Edits to a nanobody against a putative Bacteroidota nucleotidyltransferase

The target is a putative nucleotidyltransferase from Bacteroidota, possibly a single domain of it.

Target sequence: MEIINIHTKTLERLCQKYSVKRMYVFGSVTTPLFTQESDLDFLIDFDDKLDFATYANNFFLLQEELSNLFHRKIDLITEKSLRNPYLIESINASKKMIYGSE

Starting nanobody, numbered sequentially like the target: DVQLVESGGGSVQAGGSLRLSCAASGKTSNIHGMGWFRQAPGKEREGVAAGYTGIGSTYYADSVKGRFTVSLDNAENTVYLQMNSLKPEDTALYYCAAAEFTYPGGGYYFLKAYWGQGTQVTVSS

This is the structural model for those sequences.
Amino acid sequence: MEIINIHTKTLERLCQKYSVKRMYVFGSVTTPLFTQESDLDFLIDFDDKLDFATYANNFFLLQEELSNLFHRKIDLITEKSLRNPYLIESINASKKMIYGSE
Amino acid sequence: DVQLVESGGGSVQAGGSLRLSCAASGKTSNIHGMGWFRQAPGKEREGVAAGYTGIGSTYYADSVKGRFTVSLDNAENTVYLQMNSLKPEDTALYYCAAAEFTYPGGGYYFLKAYWGQGTQVTVSS
């Protein structure tokens, strides 16, 4: 979590820039198993009012900016893409909100 | 993983045309959207054009509408960008992008994005 906390202000600016309503981290970054070689896993929800073209551009551009910020592979997932109940349960067990509110 | 390789960049005079292509390889079965972004020196990367097979839609930035055409070849996992009536302001590094996404409940939700390395387009006046 320390790597996330260092960049709190930048992450807030990126969420505002790309109309992200909520952002979580999950997986290894929330555990002692996190290493310099670990991927970063983000779970996001965009503003509901985005048209599809804007939503798509924002998804691509946010992923690119996160990759540049953290210098590692970024797995960026939208909340609405999740359908596998076992994956949902696993993510919910580890996720930590870093931007937004319920 | 998925790898994207762009080709077709180069230098042309204003008013000219270029055709970019980008082939996806690797685990491509879940790729349902491909498109093009560009980044001019000192500017932020911006979306140019994209196609999404699941919804049958194409998207164009206002600055390229009527001049650029995106097309997808799903059998070859390849996206093309036909660029006509090129202007000096179209000069940029053009990046191919691809997305995995799902259609649960009739919605379109992104899972993962992939980027190419970019191909240079230079338009001289």

None of these binders has been made or assayed, so every structure and outcome is a prediction.

The first mutant, I55F/Y108I/F110T/L111A, scores far below the starting design and cannot be placed reliably on the target. The binder's Ile55 in CDR2 and Tyr108 in CDR3 originally touch target Phe52, and its Leu111 touches target Ser81. Binder Phe110 nestles among the target's Phe52, Tyr55, Ala56, Phe59 and Phe60, with backbone hydrogen bonds to Tyr55 and Thr78. A small, polar threonine probably cannot fill that aromatic pocket, though the other edits may contribute.

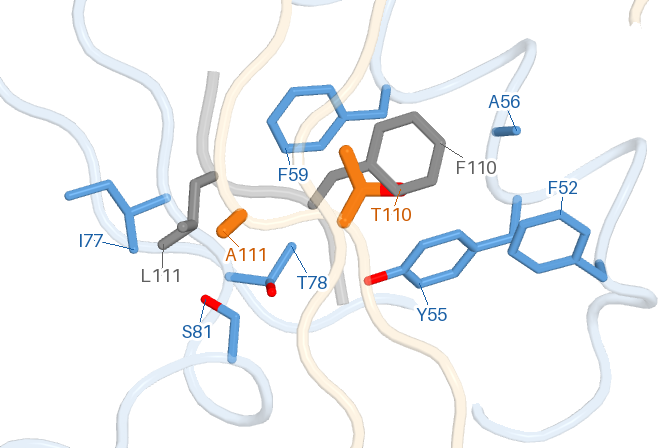
F110T and L111A near target Phe52, Tyr55, Phe59 and Ser81, with old side chains gray, new ones orange and target residues blue. Dashes in these pictures mark polar contacts in a single prediction; the discussion ignores those that don't recur across predictions.

With I55V/S57K/A99G/L111V, predicted affinity is about unchanged, and the starting design remains the running best. Binder Val55 keeps the contact with target Phe52, while Lys57, like the serine, has no steady partner. Gly99 and Val111 only graze target Phe60 and Ser81, respectively, and binder Phe110 loses touch with Phe52. These changes may be minor, or they may offset one another.

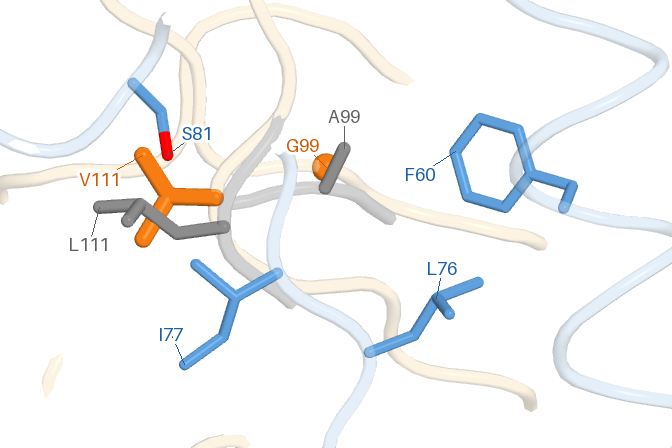
L111V and A99G with target Phe60, Leu76, Ile77 and Ser81.

Y59F/G105R/Y109G/L111D ranks worse than the running best. The binder's new Phe59 still meets target Ala53, and Arg105 finds no partner. Glycine gives up most of the packing of Tyr109 against target Lys80 and Ser81, while Asp111 puts a charge beside the target's hydrophobic Ile77. Either could be costly. Binder Pro104 also leaves target Arg83, and the Phe110 backbone loses its bond to target Tyr55.

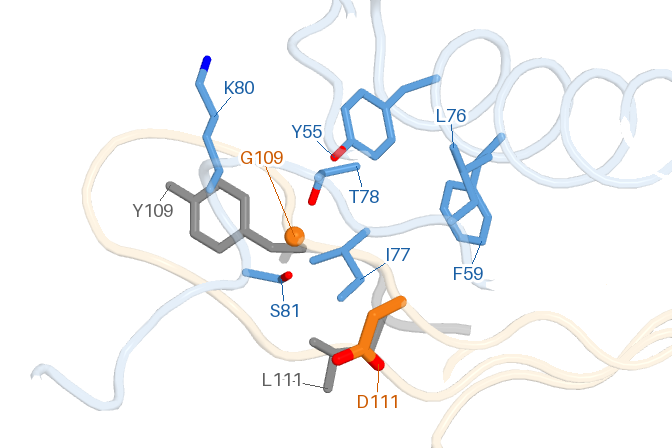
Y109G and L111D with target Tyr55, Ile77, Lys80 and Ser81.

L111A alone is predicted to be tolerated, scoring level with the running best without replacing it. The binder's leucine rests against target Ser81, whereas alanine merely brushes that residue and its surroundings. The leucine's bulk therefore seems dispensable, and this edit alone is unlikely to explain the first mutant's result.

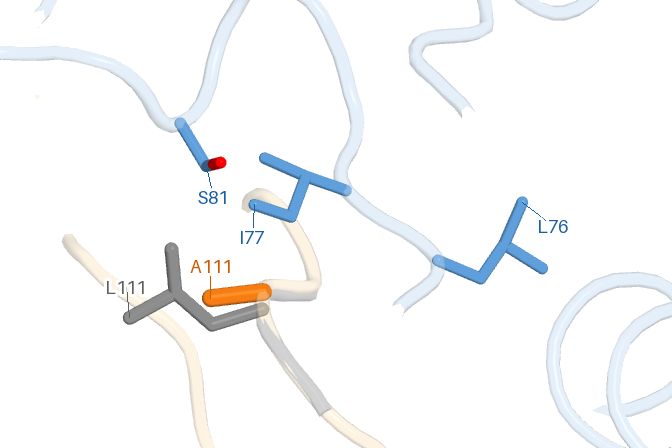
L111A with target Leu76, Ile77 and Ser81.

For Y52L/Y109D, predicted affinity is far lower, and no dependable binding arrangement emerges. Both edits remove a binder ring: Tyr52 in CDR2 lies against target Phe52 and Ala56, and Tyr109 against target Lys80 and Ser81. Aspartate might seem a good match for a nearby lysine, but neither it nor leucine offers a tyrosine's broad, flat face. Their separate effects are unknown.

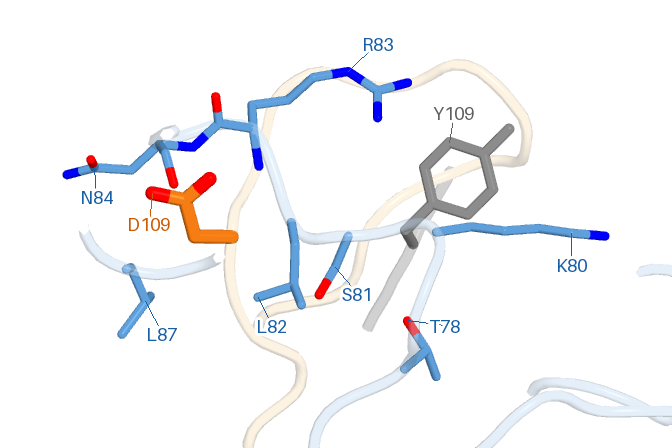
Y109D, laid onto the earlier design's pose, with target Thr78, Lys80, Ser81 and Arg83.

Y52N/P104R/G105R/Y108D ranks much worse than the running best, with its position on the target uncertain. Binder Tyr52 and Tyr108, which both contact target Phe52, become small polar residues that are poorly suited to covering a phenyl ring. The mutant also replaces Pro104, which touches target Arg83, and the neighboring glycine, so the shape of CDR3 may change too.

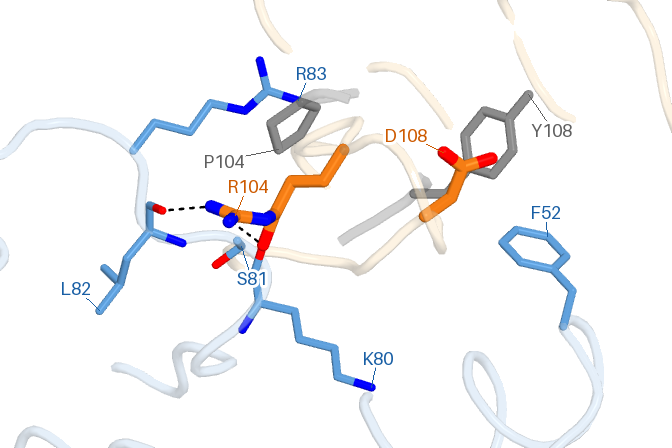
P104R and Y108D with target Phe52, Lys80, Leu82 and Arg83.

The mutant Y52H/Y108W is predicted to be severely damaging, and the model cannot settle on a complex. Both binder positions stay aromatic, but histidine is smaller and more polar than tyrosine, and tryptophan is bulkier. The fit around target Phe52 seems to need more than just a ring at each position.

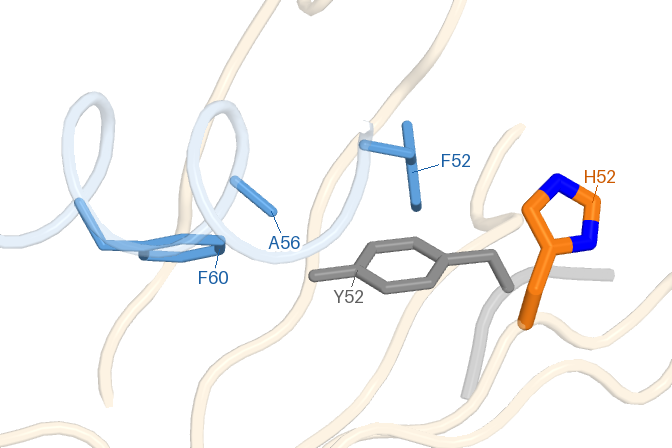
Y52H with target Phe52, Ala56 and Phe60.

Predicted affinity decreases sharply with Y52L/I55P/Y59W/Y109W, which yields no trustworthy placement. Binder Tyr52 and Ile55, both neighbors of target Phe52, are replaced, and proline may distort CDR2. The tryptophans add bulk where tyrosines meet target Ala53, Lys80 and Ser81. Every mutant so far that lacks binder Tyr52 has fared this way, although each has other edits.

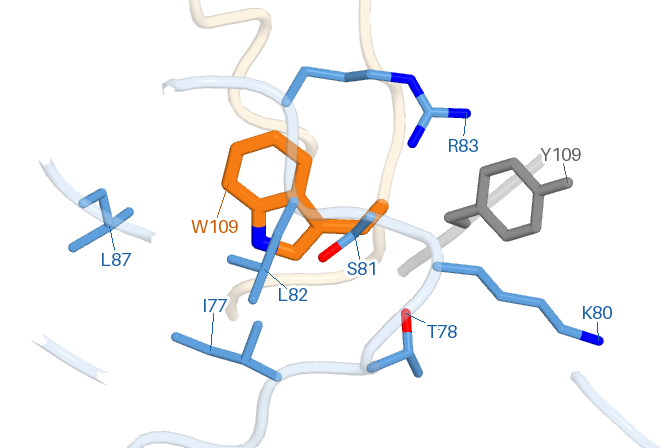
Y109W, laid onto the earlier design's pose, with target Thr78, Lys80, Ser81 and Arg83.

F110L/K112N scores below the running best. Binder Leu110 still touches the target's Tyr55, Ala56 and Phe59 and keeps the backbone bond to Tyr55, but it misses Phe52 and Phe60 and loses the bonds to Thr78. Binder Trp115 also loses its hydrogen bond to target Gln63. Asn112 removes a positive charge near target Lys73, which should help, so an underfilled pocket is the likelier cause.

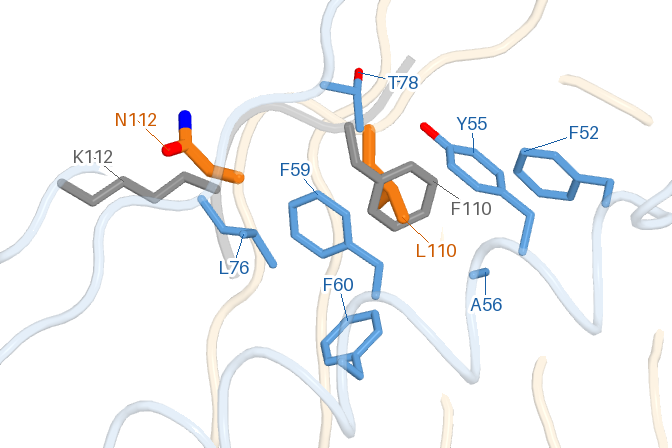
F110L and K112N with target Phe52, Tyr55, Phe59, Phe60 and Thr78.

With G54L/T102V/P104R/L111A, predicted affinity is higher, and this mutant becomes the running best. Binder Thr102 only skims target Ser81, whereas the similarly sized, nonpolar valine lies against Ser81 and Arg83. Arg104 trades the proline's contact with Arg83 for hydrogen bonds to the target backbone at Lys80 and Leu82, where carbonyl oxygens would suit an arginine. Leu54 has no steady contact, and Ala111 touches only lightly.

Elsewhere, the backbones of binder Phe110 and Ala113 gain bonds to target Ser81 and Gln63, respectively, while Trp115 loses its bond to Gln63. Val102 and Arg104 are plausible sources of the gain, but neither is tried alone.

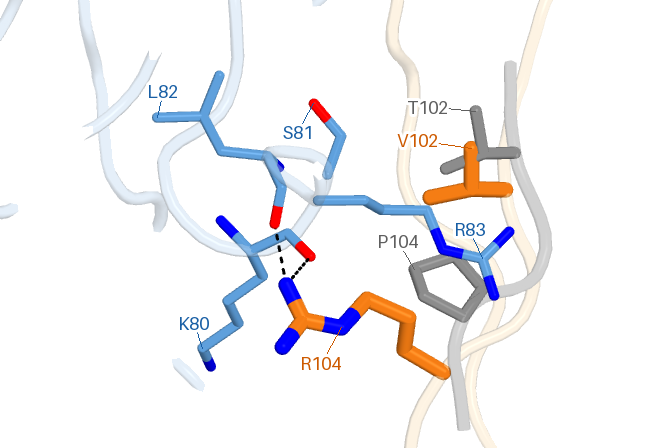
P104R and T102V with target Lys80, Ser81, Leu82 and Arg83.

Y52T/V102T/Y109E/A113I ranks far worse than the new running best and has no reliable bound structure. It removes the binder tyrosines that meet target Phe52 and Lys80 and reverses the valine edit. It also puts a branched side chain where binder Ala113 fits against target Phe59 and Phe60. Both lost packing and crowding could contribute.

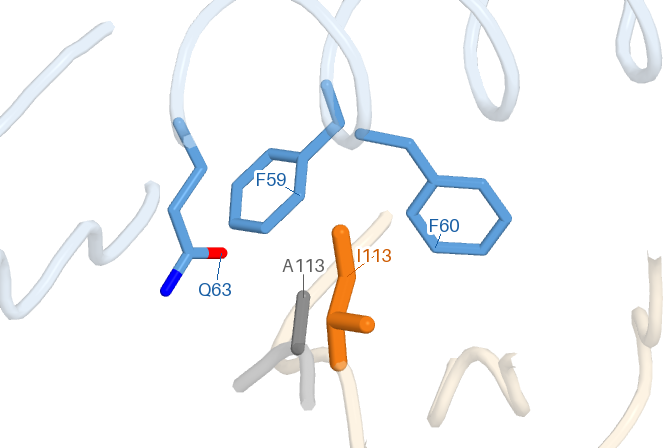
A113I with target Phe59, Phe60 and Gln63.

The single edit Y114G scores far below the running best. The contacts do not explain this, since binder residue 114 hardly reaches target Phe60 either as tyrosine or as glycine. The tyrosine may support the base of CDR3, which a flexible glycine would loosen. A residue can evidently matter without much direct contact.

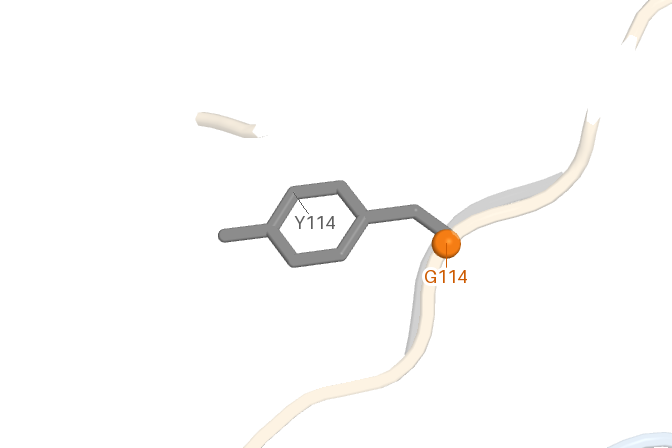
Y114G, with no target residue close enough to be drawn.

I55V/S57K is predicted to be advantageous, and both edits join the running best. Binder Val55 touches target Phe52 as isoleucine does, and position 57 remains without a steady partner, so the contacts offer no clear reason. The same pair appears in the neutral second mutant, where the accompanying edits or the different starting sequence may mask a benefit.

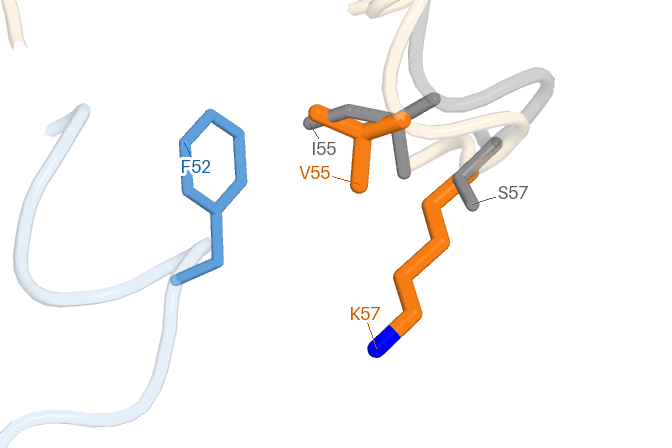
I55V and S57K with target Phe52.

For A99G/A113V, predicted affinity is lower. Glycine removes the binder methyl group that rests against target Phe60. Binder Val113 keeps contact with target Phe59 and Phe60 and also touches Gln63, but loses the backbone bond to Gln63, while Trp115 regains its own. Alanine seems a good size at these positions, although the two effects cannot be separated.

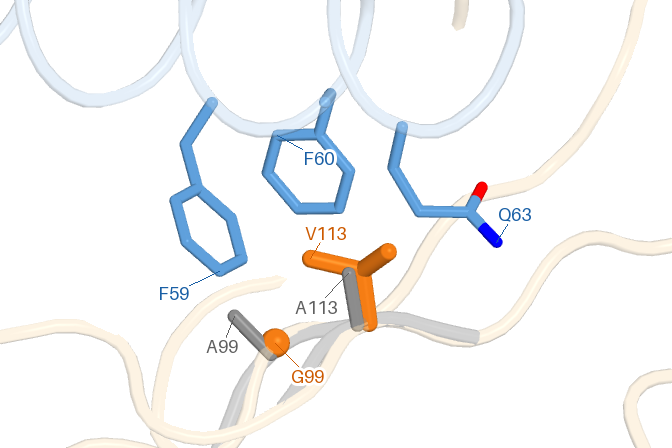
A113V and A99G with target Phe59, Phe60 and Gln63.

Y109L/A113D scores well below the running best, by a large margin, and its docking is unresolved. Leucine replaces the binder ring that lies along target Lys80 and Ser81, and aspartate brings a charge to where Ala113 meets target Phe59 and Phe60. Burying a carboxylate against phenyl rings is generally costly, but the lost tyrosine could matter as well.

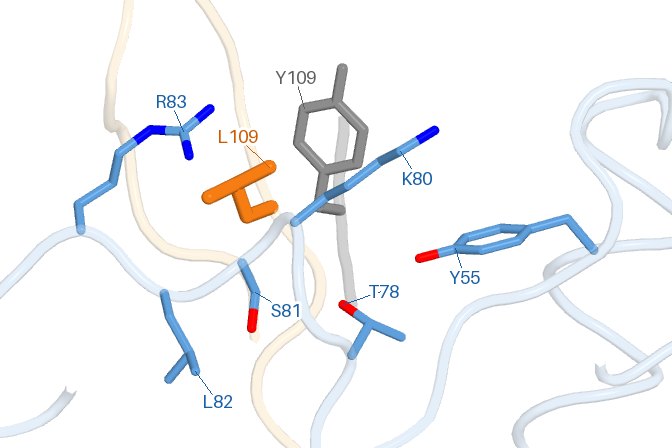
Y109L, laid onto the earlier design's pose, with target Tyr55, Thr78, Lys80 and Ser81.

Y52N by itself is predicted to be highly damaging. Binder Asn52 still reaches target Phe52 but no longer touches Ala56. Binder Val55 also loses contact with Phe52, and Tyr108 picks it up. This isolates the importance of the binder's Tyr52, whose ring probably spans the hydrophobic patch and helps seat CDR2. It fits the results with leucine, histidine and threonine here.

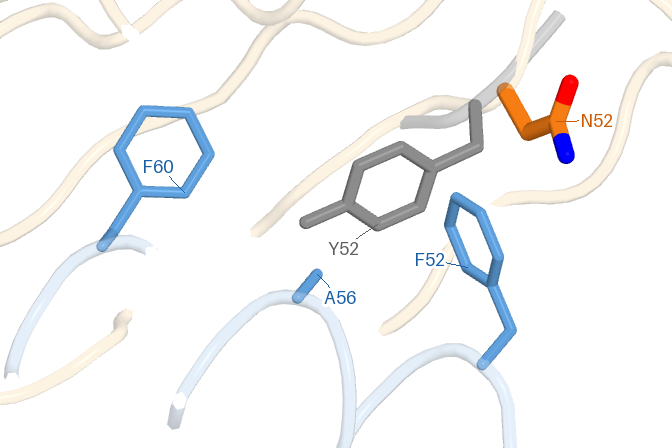
Y52N with target Phe52, Ala56 and Phe60.

Predicted affinity increases with F101Y, which is carried into the running best. Binder Phe101 touches target Phe52, but the tyrosine has no steady target contact, and binder Tyr108 meets Phe52 instead. The added hydroxyl may favor a CDR3 arrangement that seats Tyr108 better. That contact is unlikely to be the whole story, since it also appears with Y52N.

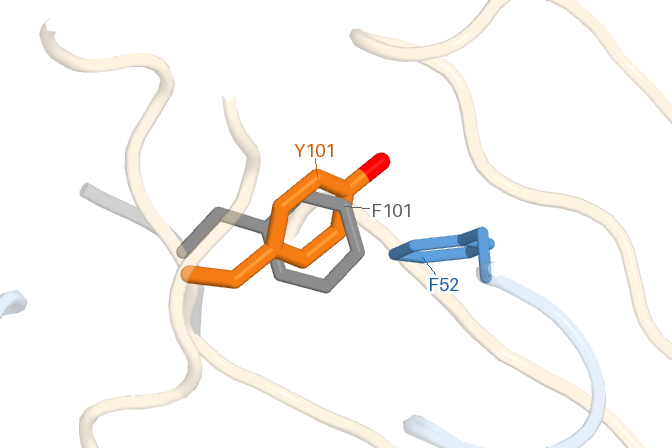
F101Y with target Phe52.

A99D/Y114F ranks much worse than the running best. Binder Asp99 touches target Phe60 as alanine does, but now presents a charge to a nonpolar ring, the likelier problem. Phe114 remains peripheral, although its missing hydroxyl could matter within the binder. Binder Lys112 moves away from target Lys73, and Trp115 takes over from Ala113 in bonding to target Gln63.

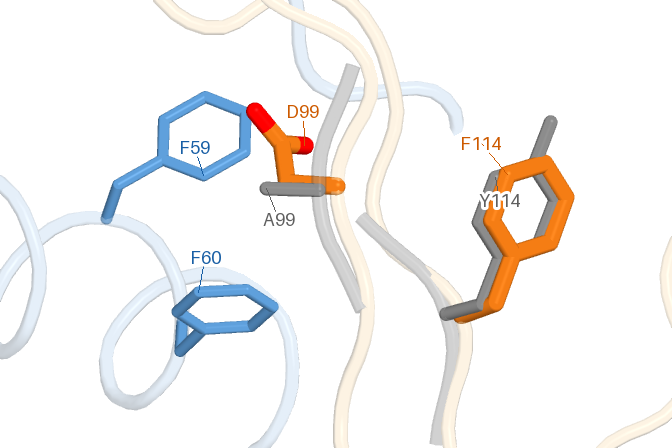
A99D and Y114F with target Phe59 and Phe60.

With V102W/R104E, predicted affinity is far lower. Binder Trp102 keeps the contacts with target Ser81 and Arg83, and Glu104 swaps the arginine's bonds to the target backbone for a salt bridge with Arg83. Other contacts appear, including a salt bridge from binder Asp1 to target Lys73. However, binder Phe110 leaves target Phe60, and Ala113 loses its bond to Gln63. Exposed salt bridges apparently cannot make up for the lost hydrogen bonds and shifted packing.

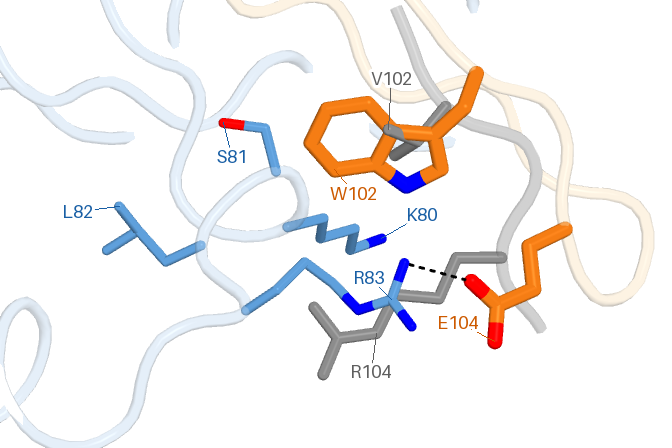
V102W and R104E with target Lys80, Ser81, Leu82 and Arg83.

The best design overall carries G54L/I55V/S57K/F101Y/T102V/P104R/L111A. It scores far above the starting design, and its interface is predicted with confidence.

Final sequence: DVQLVESGGGSVQAGGSLRLSCAASGKTSNIHGMGWFRQAPGKEREGVAAGYTLVGKTYYADSVKGRFTVSLDNAENTVYLQMNSLKPEDTALYYCAAAEYVYRGGGYYFAKAYWGQGTQVTVSS

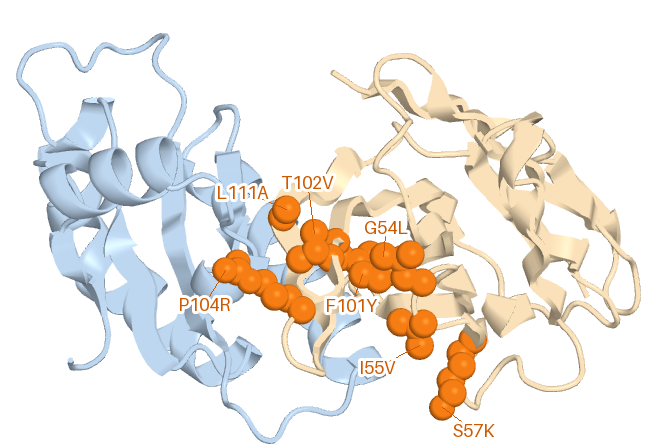
The whole final complex, with the target pale blue, the binder pale orange and side chains that differ from the start as orange spheres.

The predictions favor a binder that covers the target's hydrophobic helical face at Phe52, Tyr55, Ala56, Phe59 and Phe60. On the binder, that means phenylalanine at 110 to fill the pocket, tyrosine at 52, and small nonpolar alanines at 99 and 113. Binder Val55, Tyr59 and Tyr108 complete the cover around target Phe52. The unedited framework extends the interface, with Phe37 and Trp115 against target Phe60 and salt bridges from Glu44 and Arg45 to target Lys17 and Glu64.

Along the target's Lys80 to Arg83 stretch, the favored binder has tyrosine at 109, a compact valine at 102 and an arginine at 104 that donates hydrogen bonds to the backbone, though this evidence comes from combined edits. Position 111 can be small. Tyrosines at 101 and 114 are favored despite little direct contact, and Lys57 accompanies a gain with Val55.

The predictions argue against shrinking the binder's Tyr52, Tyr109 or Phe110, putting glycine at 114, placing acidic side chains against target Phe59 and Phe60, or giving up a snug fit and backbone hydrogen bonds for a surface salt bridge.